The target was a RelE/ParE family toxin from a type II toxin-antitoxin system of Pasteurellaceae. The binding site was a largely helical surface, bordered by strands and loops, that mixed nonpolar and charged side chains.

Target sequence: MRIFKTKAFNKFAQKNHILDSELLEAVVRAEQGLIDTDLGGAIIKQRIAREGQGRSGGFRSFIFYRINENSYFVAGISKNARNNISAQELAALKKLAKAYAALTPQQIELQIQNRLFIEVLPEGKHE

Starting binder, a 113-residue nanobody (VHH): EVQLVESGGGVVQPGGSLRLSCVASRIGSLVDERAWYRQTPGNQRDWLATIREQIPPEYADSVKGRFTVSRDNAKNTVYLQMNSLRPEDTALYYCRDDVKKYWGQGTLVTVSS

The two are predicted to dock like this:
């Protein structure tokens, strides 16, 4: 399974210093059946576990989970924002997930080439 | 609150071009889906185009090949490039946030000699 961030999520992750290893951990939990919230329509909400944050801190991610063997981090919220996803936003995410399912492999590769999808990779030990 | 401001409307001759802009005061939703519509007096608003992140833009058949949507995320702006304009393109043009269902105030496009 390949794992991606959207460009928008990547900006959120960079702003909040969220590491790719922390995103991978959230997906590994989902693969083990530990899904924090299943929103339907191939959408899950996962807490991003942060070193030193405890249980009250951190961020939530919205993931298009296992769409054609791919998973996509598409949006994030901070706990400090206090707002959950609205019904209108969830409906829009479900519509977007269906559109993602219709993307061809060629369209996906084009998005990667244009840095609109950024692959989440295990951090190498290379410097 | 999302506020949308359209601009770039005006008078243009048939065959001419205009570029409309739609600036959002802020992106208040987790998904940025914006659309262009137009309206003539006494008629419903007609959908023209929709732009979403990572998904190819969608167009109404009546404008395919002549109109192009694009976005500048740094400016929270969506554009509608209108080429080969015809008198029947004369209308009020609206931008809409299709997630929160907010409309802009519209910008008038008049295509006449």
């Amino acid at each position: 399974m390949r794992i991606f961030k959207t460009k928008a999520f990547n900006k959120f992750a960079q702003k909040n210093h969220i590491l790719d290893s922390e995103l991978l951990e959230a997906v590994v939990r989902a693969e083990q059946g530990l899904i924090d919230t299943d929103l339907g329509g191939a959408i899950i909400k996962q807490r991003i576990a942060r070193e030193g944050q405890g249980r009250s801190g951190g961020f939530r991610s919205f993931i298009f989970y296992r769409i054609n063997e791919n998973s996509y981090f598409v949006a994030g919220i901070s706990k400090n924002a206090r707002n959950n996803i609205s019904a209108q936003e969830l409906a829009a995410l479900k519509k977007l997930a269906k559109a993602y399912a219709a993307l061809t492999p060629q369209q996906i590769e084009l998005q990667i080439q244009n840095r609109l999808f950024i692959e989440v990779l295990p951090e190498g030990k290379h410097e | 609150e999302v506020q949308l401001v359209e601009s770039g409307g005006g008078v243009v001759q048939p065959g001419g071009s205009l570029r409309l802009s739609c600036v959002a005061s802020r992106i208040g939703s987790l998904v940025d889906e914006r659309a262009w519509y137009r309206q003539t007096p006494g008629n419903q608003r007609d959908w023209l185009a929709t732009i979403r992140e990572q998904i190819p833009p969608e167009y109404a058949d009546s404008v395919k090949g002549r109109f192009t949507v694009s976005r500048d995320n740094a400016k929270n702006t969506v554009y509608l490039q209108m080429n080969s304009l015809r008198p029947e393109d004369t209308a009020l043009y609206y931008c809409r946030d299709d997630v929160k269902k907010y409309w802009g105030q519209g910008t008038l496009v008049t295509v006449s000699s």

All structures and binding effects described here were model predictions, not experimental findings. Residues were numbered sequentially along each chain, not by an antibody scheme. Mutations were always made in the binder, on the best design so far (the incumbent), against which each result was judged.

Initially, Leu30 and Val31 of CDR1 lay against a target patch including Ile85, Glu89, Ala92 and Leu93, and binder Glu33 formed a salt bridge with target Lys95. Arg52, Gln54 and Ile55 of CDR2 covered the area around target Leu96 and Tyr100, while Val99 of CDR3 met target Gln88, Glu89 and Ala92.

Binding was evaluated for Ser29Gly/Ile55Phe, which was predicted to hurt it severely. Binder Ser29 had grazed target Glu89, and Ile55 had rested on target Leu96, Ala99, Tyr100 and Leu103. The variant could not be placed reliably. An oversized ring or a loop loosened by glycine could have been responsible.

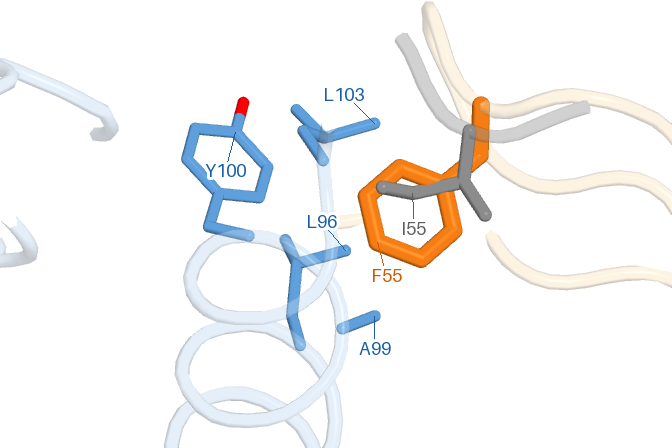
Ile55Phe laid onto the earlier pose near target Leu96, Ala99, Tyr100 and Leu103, with the old side chain gray, the new one orange and target residues blue. These views use one predicted model apiece and draw its polar contacts as dashes; the description keeps to bonds found in a majority of the models.

When Arg34Lys was made, predicted binding went down. Neither side chain at this CDR1 position touched the target steadily, so contacts did not explain the loss.

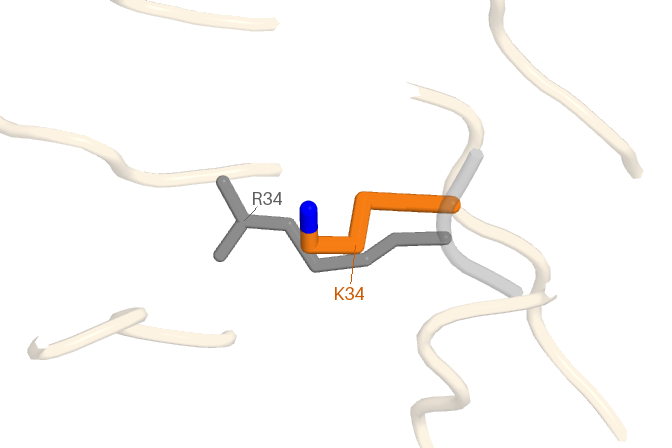
Arg34Lys, with no target residue close enough to be drawn.

According to the prediction, Leu30Ile/Val31Ala made the binder far worse at holding the target. Leu30 had contacted target Phe62, Ile77, Ile85 and Glu89, and binder Val31 had covered target Ala92 and Leu93. No dependable binding geometry emerged. Alanine may have been too small for this patch, although the mutations were not separated.

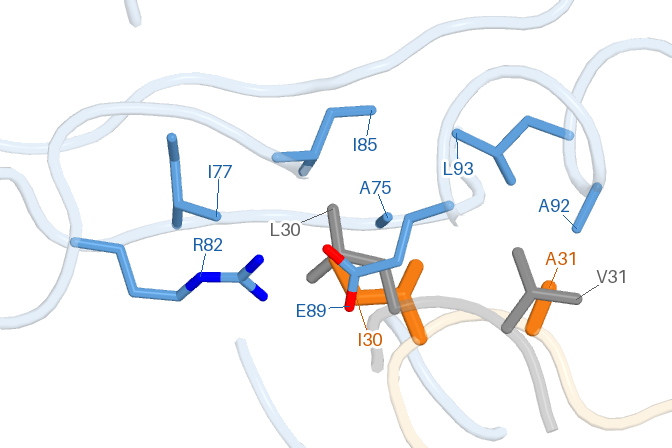
Leu30Ile/Val31Ala near target Ile77, Ile85, Glu89, Ala92 and Leu93.

For the Gln54Asp design, the computed verdict was a roughly equivalent binder, and the incumbent stayed. Aspartate kept the packing against target Thr6 and Tyr100 but not Leu116 and Phe117. Hydrogen bonds to target Tyr100 and the Leu116 backbone gave way to one from the binder backbone to target Gln111, and binder Ile55 left target Ala99. The new bond may have offset these losses.

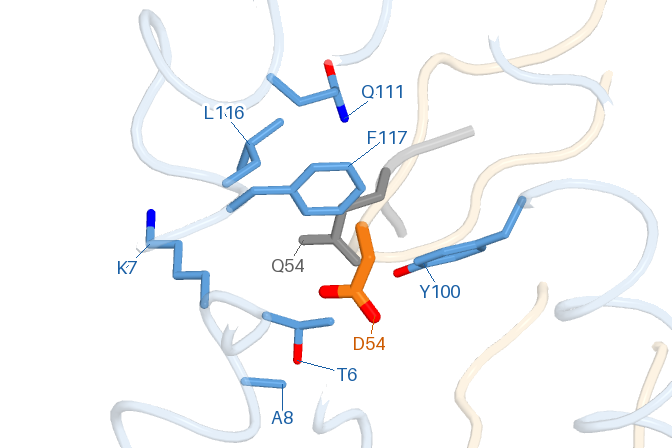
Gln54Asp near target Thr6, Tyr100, Gln111, Leu116 and Phe117.

The Leu30Ile/Pro56Leu design, set against the incumbent, was a stronger predicted binder and replaced it. Ile30 exchanged target Ile77 for Ala75 and kept its backbone hydrogen bond to target Glu89. Where proline had only brushed the surface, Leu56 lay against target Leu110, Gln111, Asn114 and Leu116, its backbone bonding to Gln111. Binder Glu53 gained packing on target Ala8 and a salt bridge to Lys11, while binder Gln54 traded contacts with target Tyr100 and Leu116 for Leu96. The broader CDR2 footprint plausibly helped, but neither mutation could be credited alone.

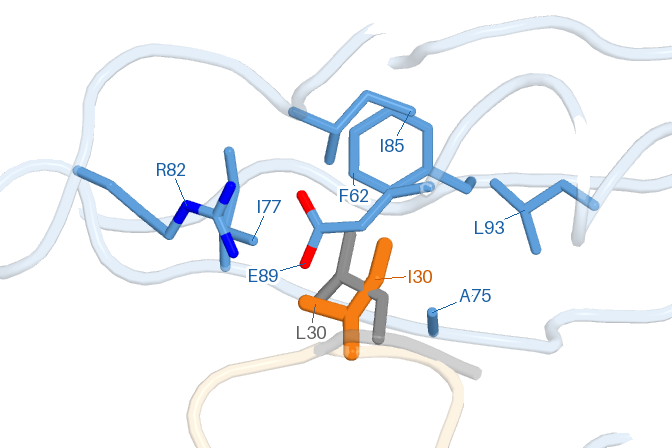
Leu30Ile near target Phe62, Ala75, Ile77, Ile85 and Glu89.

With Gly28Arg/Asp98Trp, modelled affinity was lowered relative to the incumbent. Gly28 had skimmed target Arg82 and Glu89, whereas arginine found no steady partner. In CDR3, Trp98 leaned on target Lys95, which aspartate had scarcely reached, and binder Val99 lost target Ala92. Removing a negative charge near the lysine may have cost more than the ring returned.

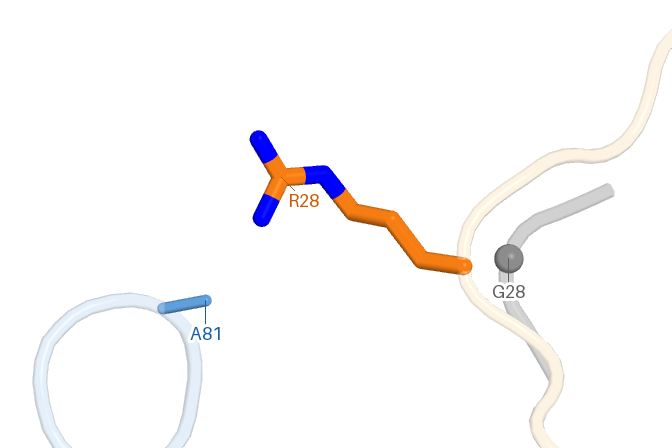
Gly28Arg near target Ala81.

Evaluation of Glu53Lys indicated that it hurt predicted binding. This CDR2 residue lost its packing on target Ala8 and its salt bridge to Lys11, making only a glancing contact with target Leu116. Binder Ile30 and Arg52 also parted from target Phe62 and Leu96, respectively. Charge reversal beside a target lysine was a likely cause.

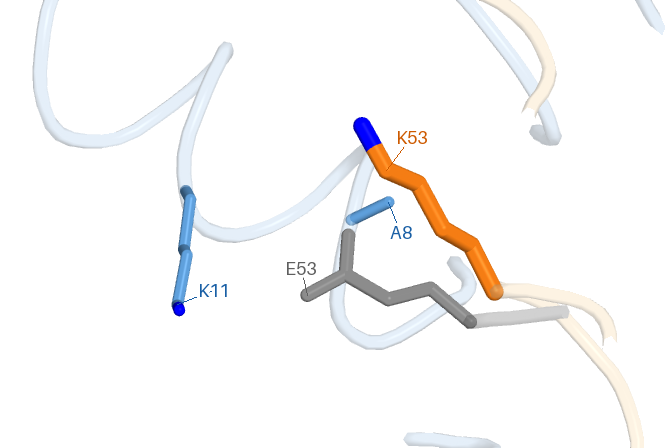
Glu53Lys near target Ala8 and Lys11.

On introducing Ile30Val/Ile55Val, computed binding fell. Each side chain was a carbon shorter, and they no longer reached target Phe62 and Leu103, respectively. The salt bridge from binder Glu53 also disappeared, and binder Gln54 rearranged its contacts. Poorer filling of either nonpolar patch could have accounted for the decline.

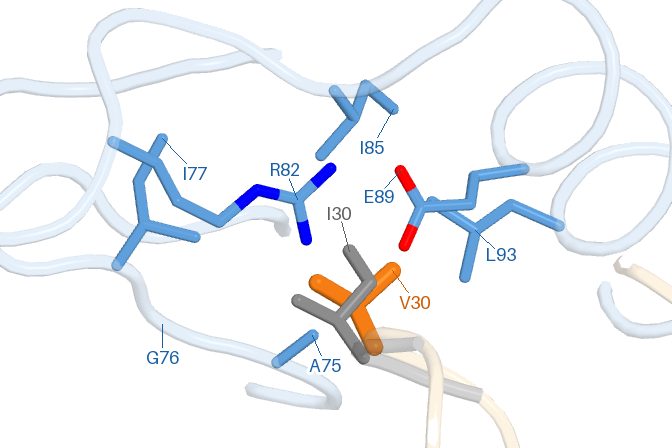
Ile30Val near target Ala75, Ile85, Glu89 and Leu93.

The model indicated that Val31Ile made the binder better at holding the target, and this design became the incumbent. Ile31 still covered target Ala92 and Leu93, and its binder neighbour Ile30 now also reached Leu93. The extra carbon probably tightened the fit of CDR1 against the helix.

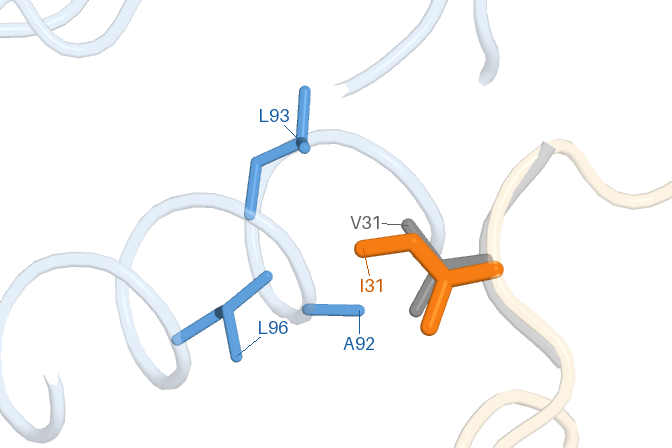
Val31Ile near target Ala92, Leu93 and Leu96.

For Arg52Tyr, the predicted verdict was an impaired binder. Arginine had rested on target Leu96, but tyrosine made no lasting contact, and binder Ile30 lost target Leu93. In these surroundings the rigid ring apparently could not stand in for the flexible arginine chain.

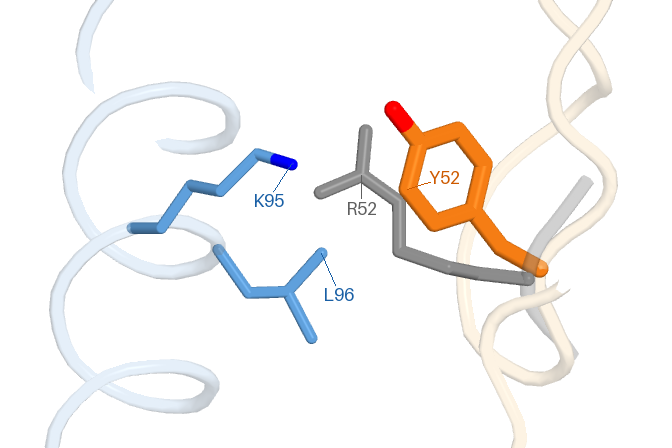
Arg52Tyr near target Lys95 and Leu96.

Compared with the incumbent, Ile55Lys/Leu56Tyr was expected to be a far weaker binder. Ile55 had occupied the patch formed by target Leu96, Ala99, Tyr100 and Leu103, and binder Leu56 the surface around target Gln111. The model settled on no convincing complex. Burying a charge among nonpolar groups was a plausible penalty, though the bulkier tyrosine may have contributed.

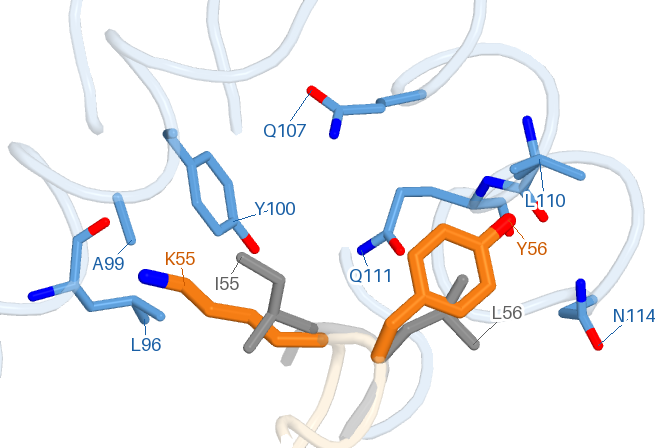
Ile55Lys/Leu56Tyr laid onto the earlier pose near target Leu96, Ala99, Tyr100, Leu110 and Gln111.

In the case of Ile30Met/Arg52Pro, predicted affinity was lowered. Met30 kept most of the isoleucine contacts, trading target Leu93 for Phe62, while binder Pro52 gave up target Leu96. That loss, or the backbone restriction imposed by proline, may have mattered, but methionine could not be excluded as a cause.

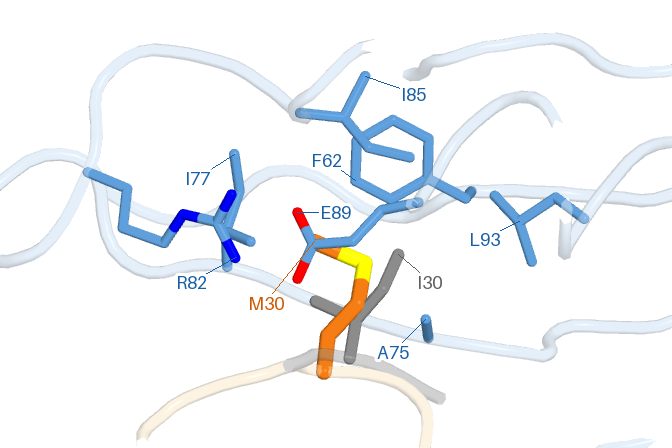
Ile30Met near target Phe62, Ala75, Ile85, Glu89 and Leu93.

Binding was computed for Ile30Leu/Gln54Tyr/Leu56Ile, which weakened it greatly. The replaced residues had engaged the target around Ile85, Thr6 and Gln111, respectively, and the variant's placement was too uncertain to assign new contacts. Crowding by tyrosine was one possibility, altered branching at the other positions another.

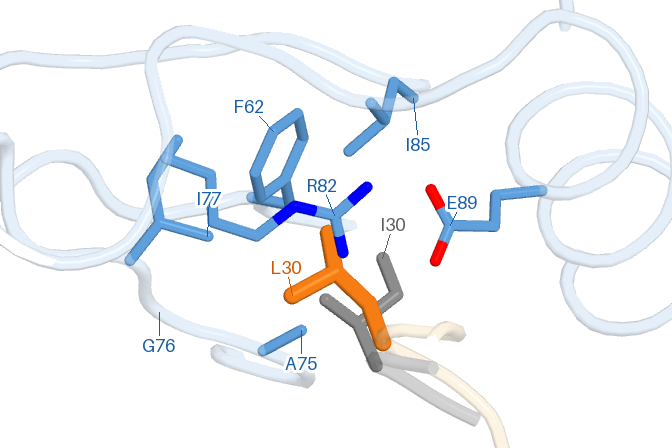
Ile30Leu near target Phe62, Ala75, Ile77, Ile85 and Glu89.

When Ile30Val/Ile31Val/Gln54Asn was introduced, modelled binding decreased. Val30 lost target Leu93, and binder Val31 kept its partners but undid an earlier favorable change. Binder Asn54 hydrogen-bonded to target Tyr100, Gln111 and the Leu116 backbone, while binder Leu56 released target Leu110 and Gln111. The added polar bonds seemingly did not repay the lost packing.

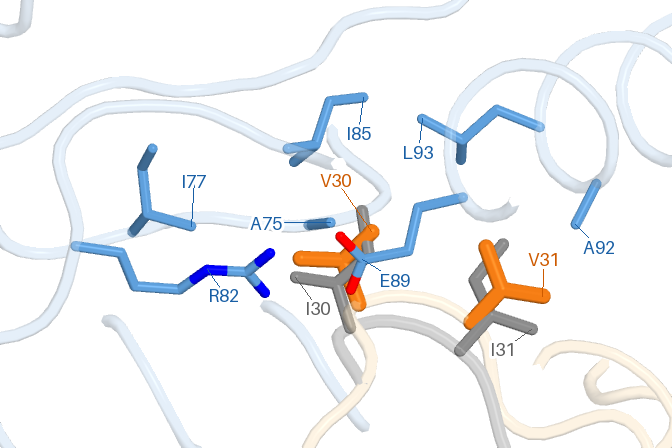
Ile30Val/Ile31Val near target Ala75, Ile85, Glu89, Ala92 and Leu93.

By the prediction, Glu33Leu/Arg52Tyr/Gln54Asp left the binder better able to hold the target, and all three mutations were carried forward. Leu33 gave up the salt bridge to target Lys95 and touched Ala92. Binder Tyr52 lay across target Leu96 and Ala99. Binder Asp54 left target Leu96 and Tyr100, packed on Thr6 and Lys7, and hydrogen-bonded to the Lys7 and Ala8 backbone, whose amide groups suit a carboxylate; its own backbone bonded to target Gln111. Binder Ile31 gained target Leu96, binder Ile55 gained target Phe117, and binder Leu56 moved from target Gln111 and Asn114 to Gln107. Singly, in earlier incumbents, Arg52Tyr had been unfavorable and Gln54Asp neutral, suggesting either a benefit from Leu33 or a dependence on neighbouring mutations.

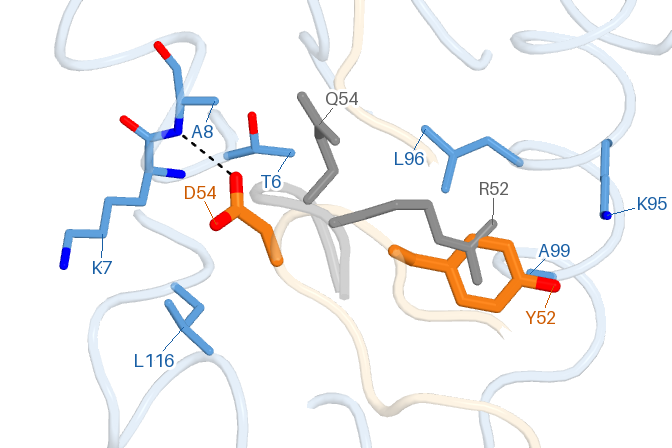
Arg52Tyr/Gln54Asp near target Thr6, Lys7, Ala8, Leu96 and Ala99.

The modelled verdict on Tyr52Val/Glu53Trp was a severely impaired binder. Tyr52 had covered target Leu96 and Ala99, whereas binder Glu53 by then only grazed target Ala8 and Tyr100. No trustworthy pose was obtained. Valine may have been too short to reach the helix, or tryptophan too large for the interface edge.

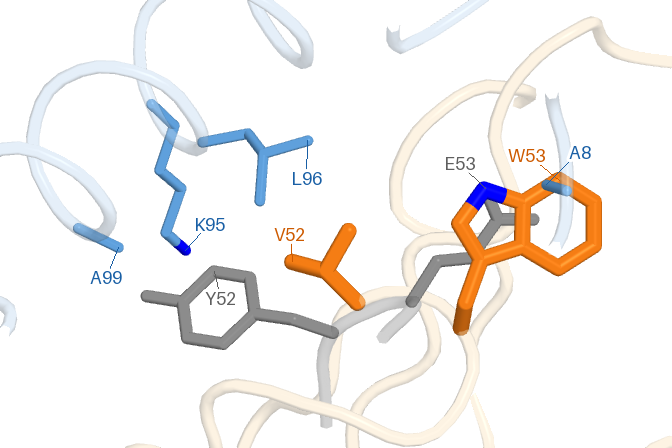
Tyr52Val/Glu53Trp near target Ala8, Lys95, Leu96 and Ala99.

Set against the incumbent, Leu56Pro was a stronger binder in the model and was retained. Leucine had been resting on target Gln107; the restored proline met target Gln111, and binder Ile55 lost target Leu96. These contacts did not readily explain the gain. Proline may have stiffened CDR2 in a useful shape once leucine had lost its broader footprint.

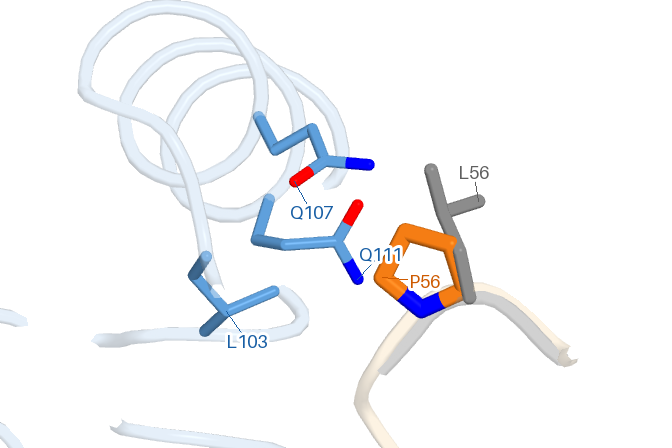
Leu56Pro near target Leu103, Gln107 and Gln111.

With Ile31Lys/Ile55Asn/Val99Leu, expected affinity was sharply lowered. Ile31 had covered target Ala92, Leu93 and Leu96, binder Ile55 the patch around target Tyr100, and binder Val99 target Glu89 and Ala92. The variant had no well-defined bound position. Placing charged or polar groups on nonpolar surfaces was a likely cause, although no mutation was isolated.

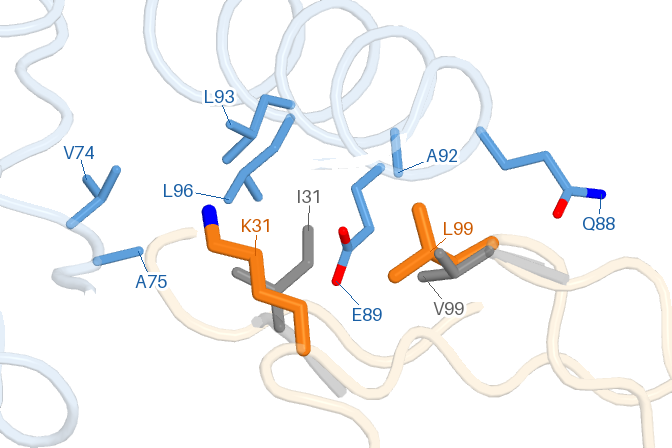
Ile31Lys/Val99Leu laid onto the earlier pose near target Glu89, Ala92, Leu93 and Leu96.

Binding was assessed for Asp54Trp/Ile55Val, which was predicted to damage it heavily. Trp54 spread over target Thr6, Lys7, Ala8 and Leu116 but lost the hydrogen bond to the Ala8 backbone. Binder Val55 no longer reached target Ala99 or Phe117, and binder Pro56 left target Gln111. New packing by the ring, and by binder Leu33 and Tyr52 on target Ala92 and Lys95, apparently could not compensate.

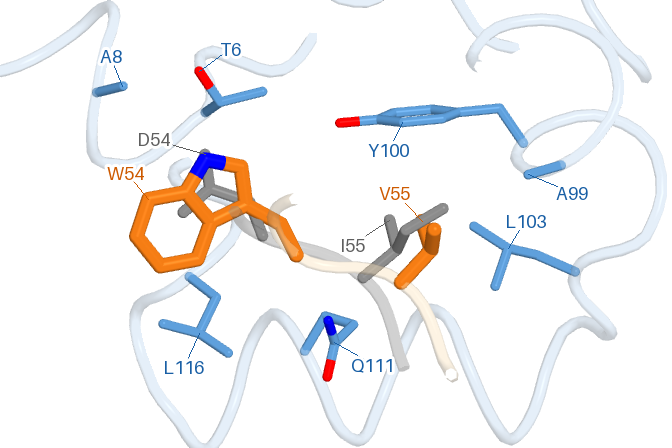
Asp54Trp/Ile55Val near target Thr6, Ala8, Ala99, Tyr100, Leu103 and Gln111.

The best design overall was the one produced by Leu56Pro. It differed from the start by Leu30Ile/Val31Ile/Glu33Leu/Arg52Tyr/Gln54Asp and was predicted to bind far better, with a confidently modelled interface.

Final sequence: EVQLVESGGGVVQPGGSLRLSCVASRIGSIIDLRAWYRQTPGNQRDWLATIYEDIPPEYADSVKGRFTVSRDNAKNTVYLQMNSLRPEDTALYYCRDDVKKYWGQGTLVTVSS

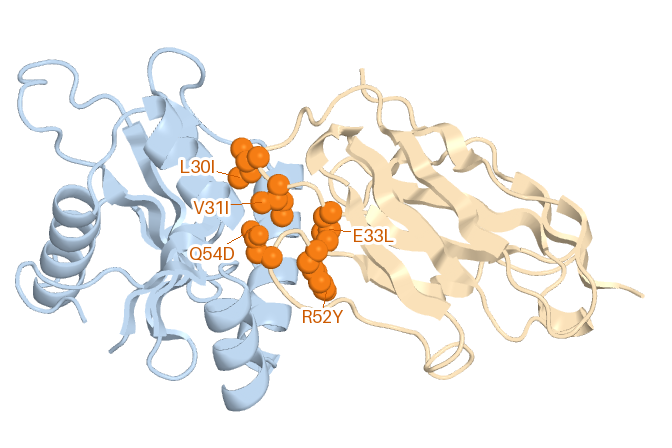
The whole final complex, with the target pale blue, the binder pale orange and side chains that differ from the start as orange spheres.

The predictions favored closely fitted nonpolar side chains at binder positions 30, 31 and 55. Ile30 covered target Ala75, Ile85 and Leu93, with a backbone hydrogen bond to Glu89. Binder Ile31, the only one of these supported by a single mutation, covered target Ala92, Leu93 and Leu96, and binder Ile55 met target Ala99, Tyr100, Leu103 and Phe117. In CDR2 the model also preferred proline at 56, along with tyrosine at 52 over target Leu96 and Ala99 and aspartate at 54 accepting a hydrogen bond from the target Ala8 backbone. The last two were favored only as a set with binder Leu33, which itself kept no steady contact in the final model. In CDR3, Asp98 paired with target Lys95, and binder Val99 rested on target Glu89 and Ala92.

The predictions disfavored designs with smaller side chains at binder positions 30, 31 or 55, polar ones at 31 or 55, aromatic rings at 53 to 56, or tryptophan at 98, although this evidence came from combined mutations. Lysine at binder position 34 or 53 was disfavored on its own.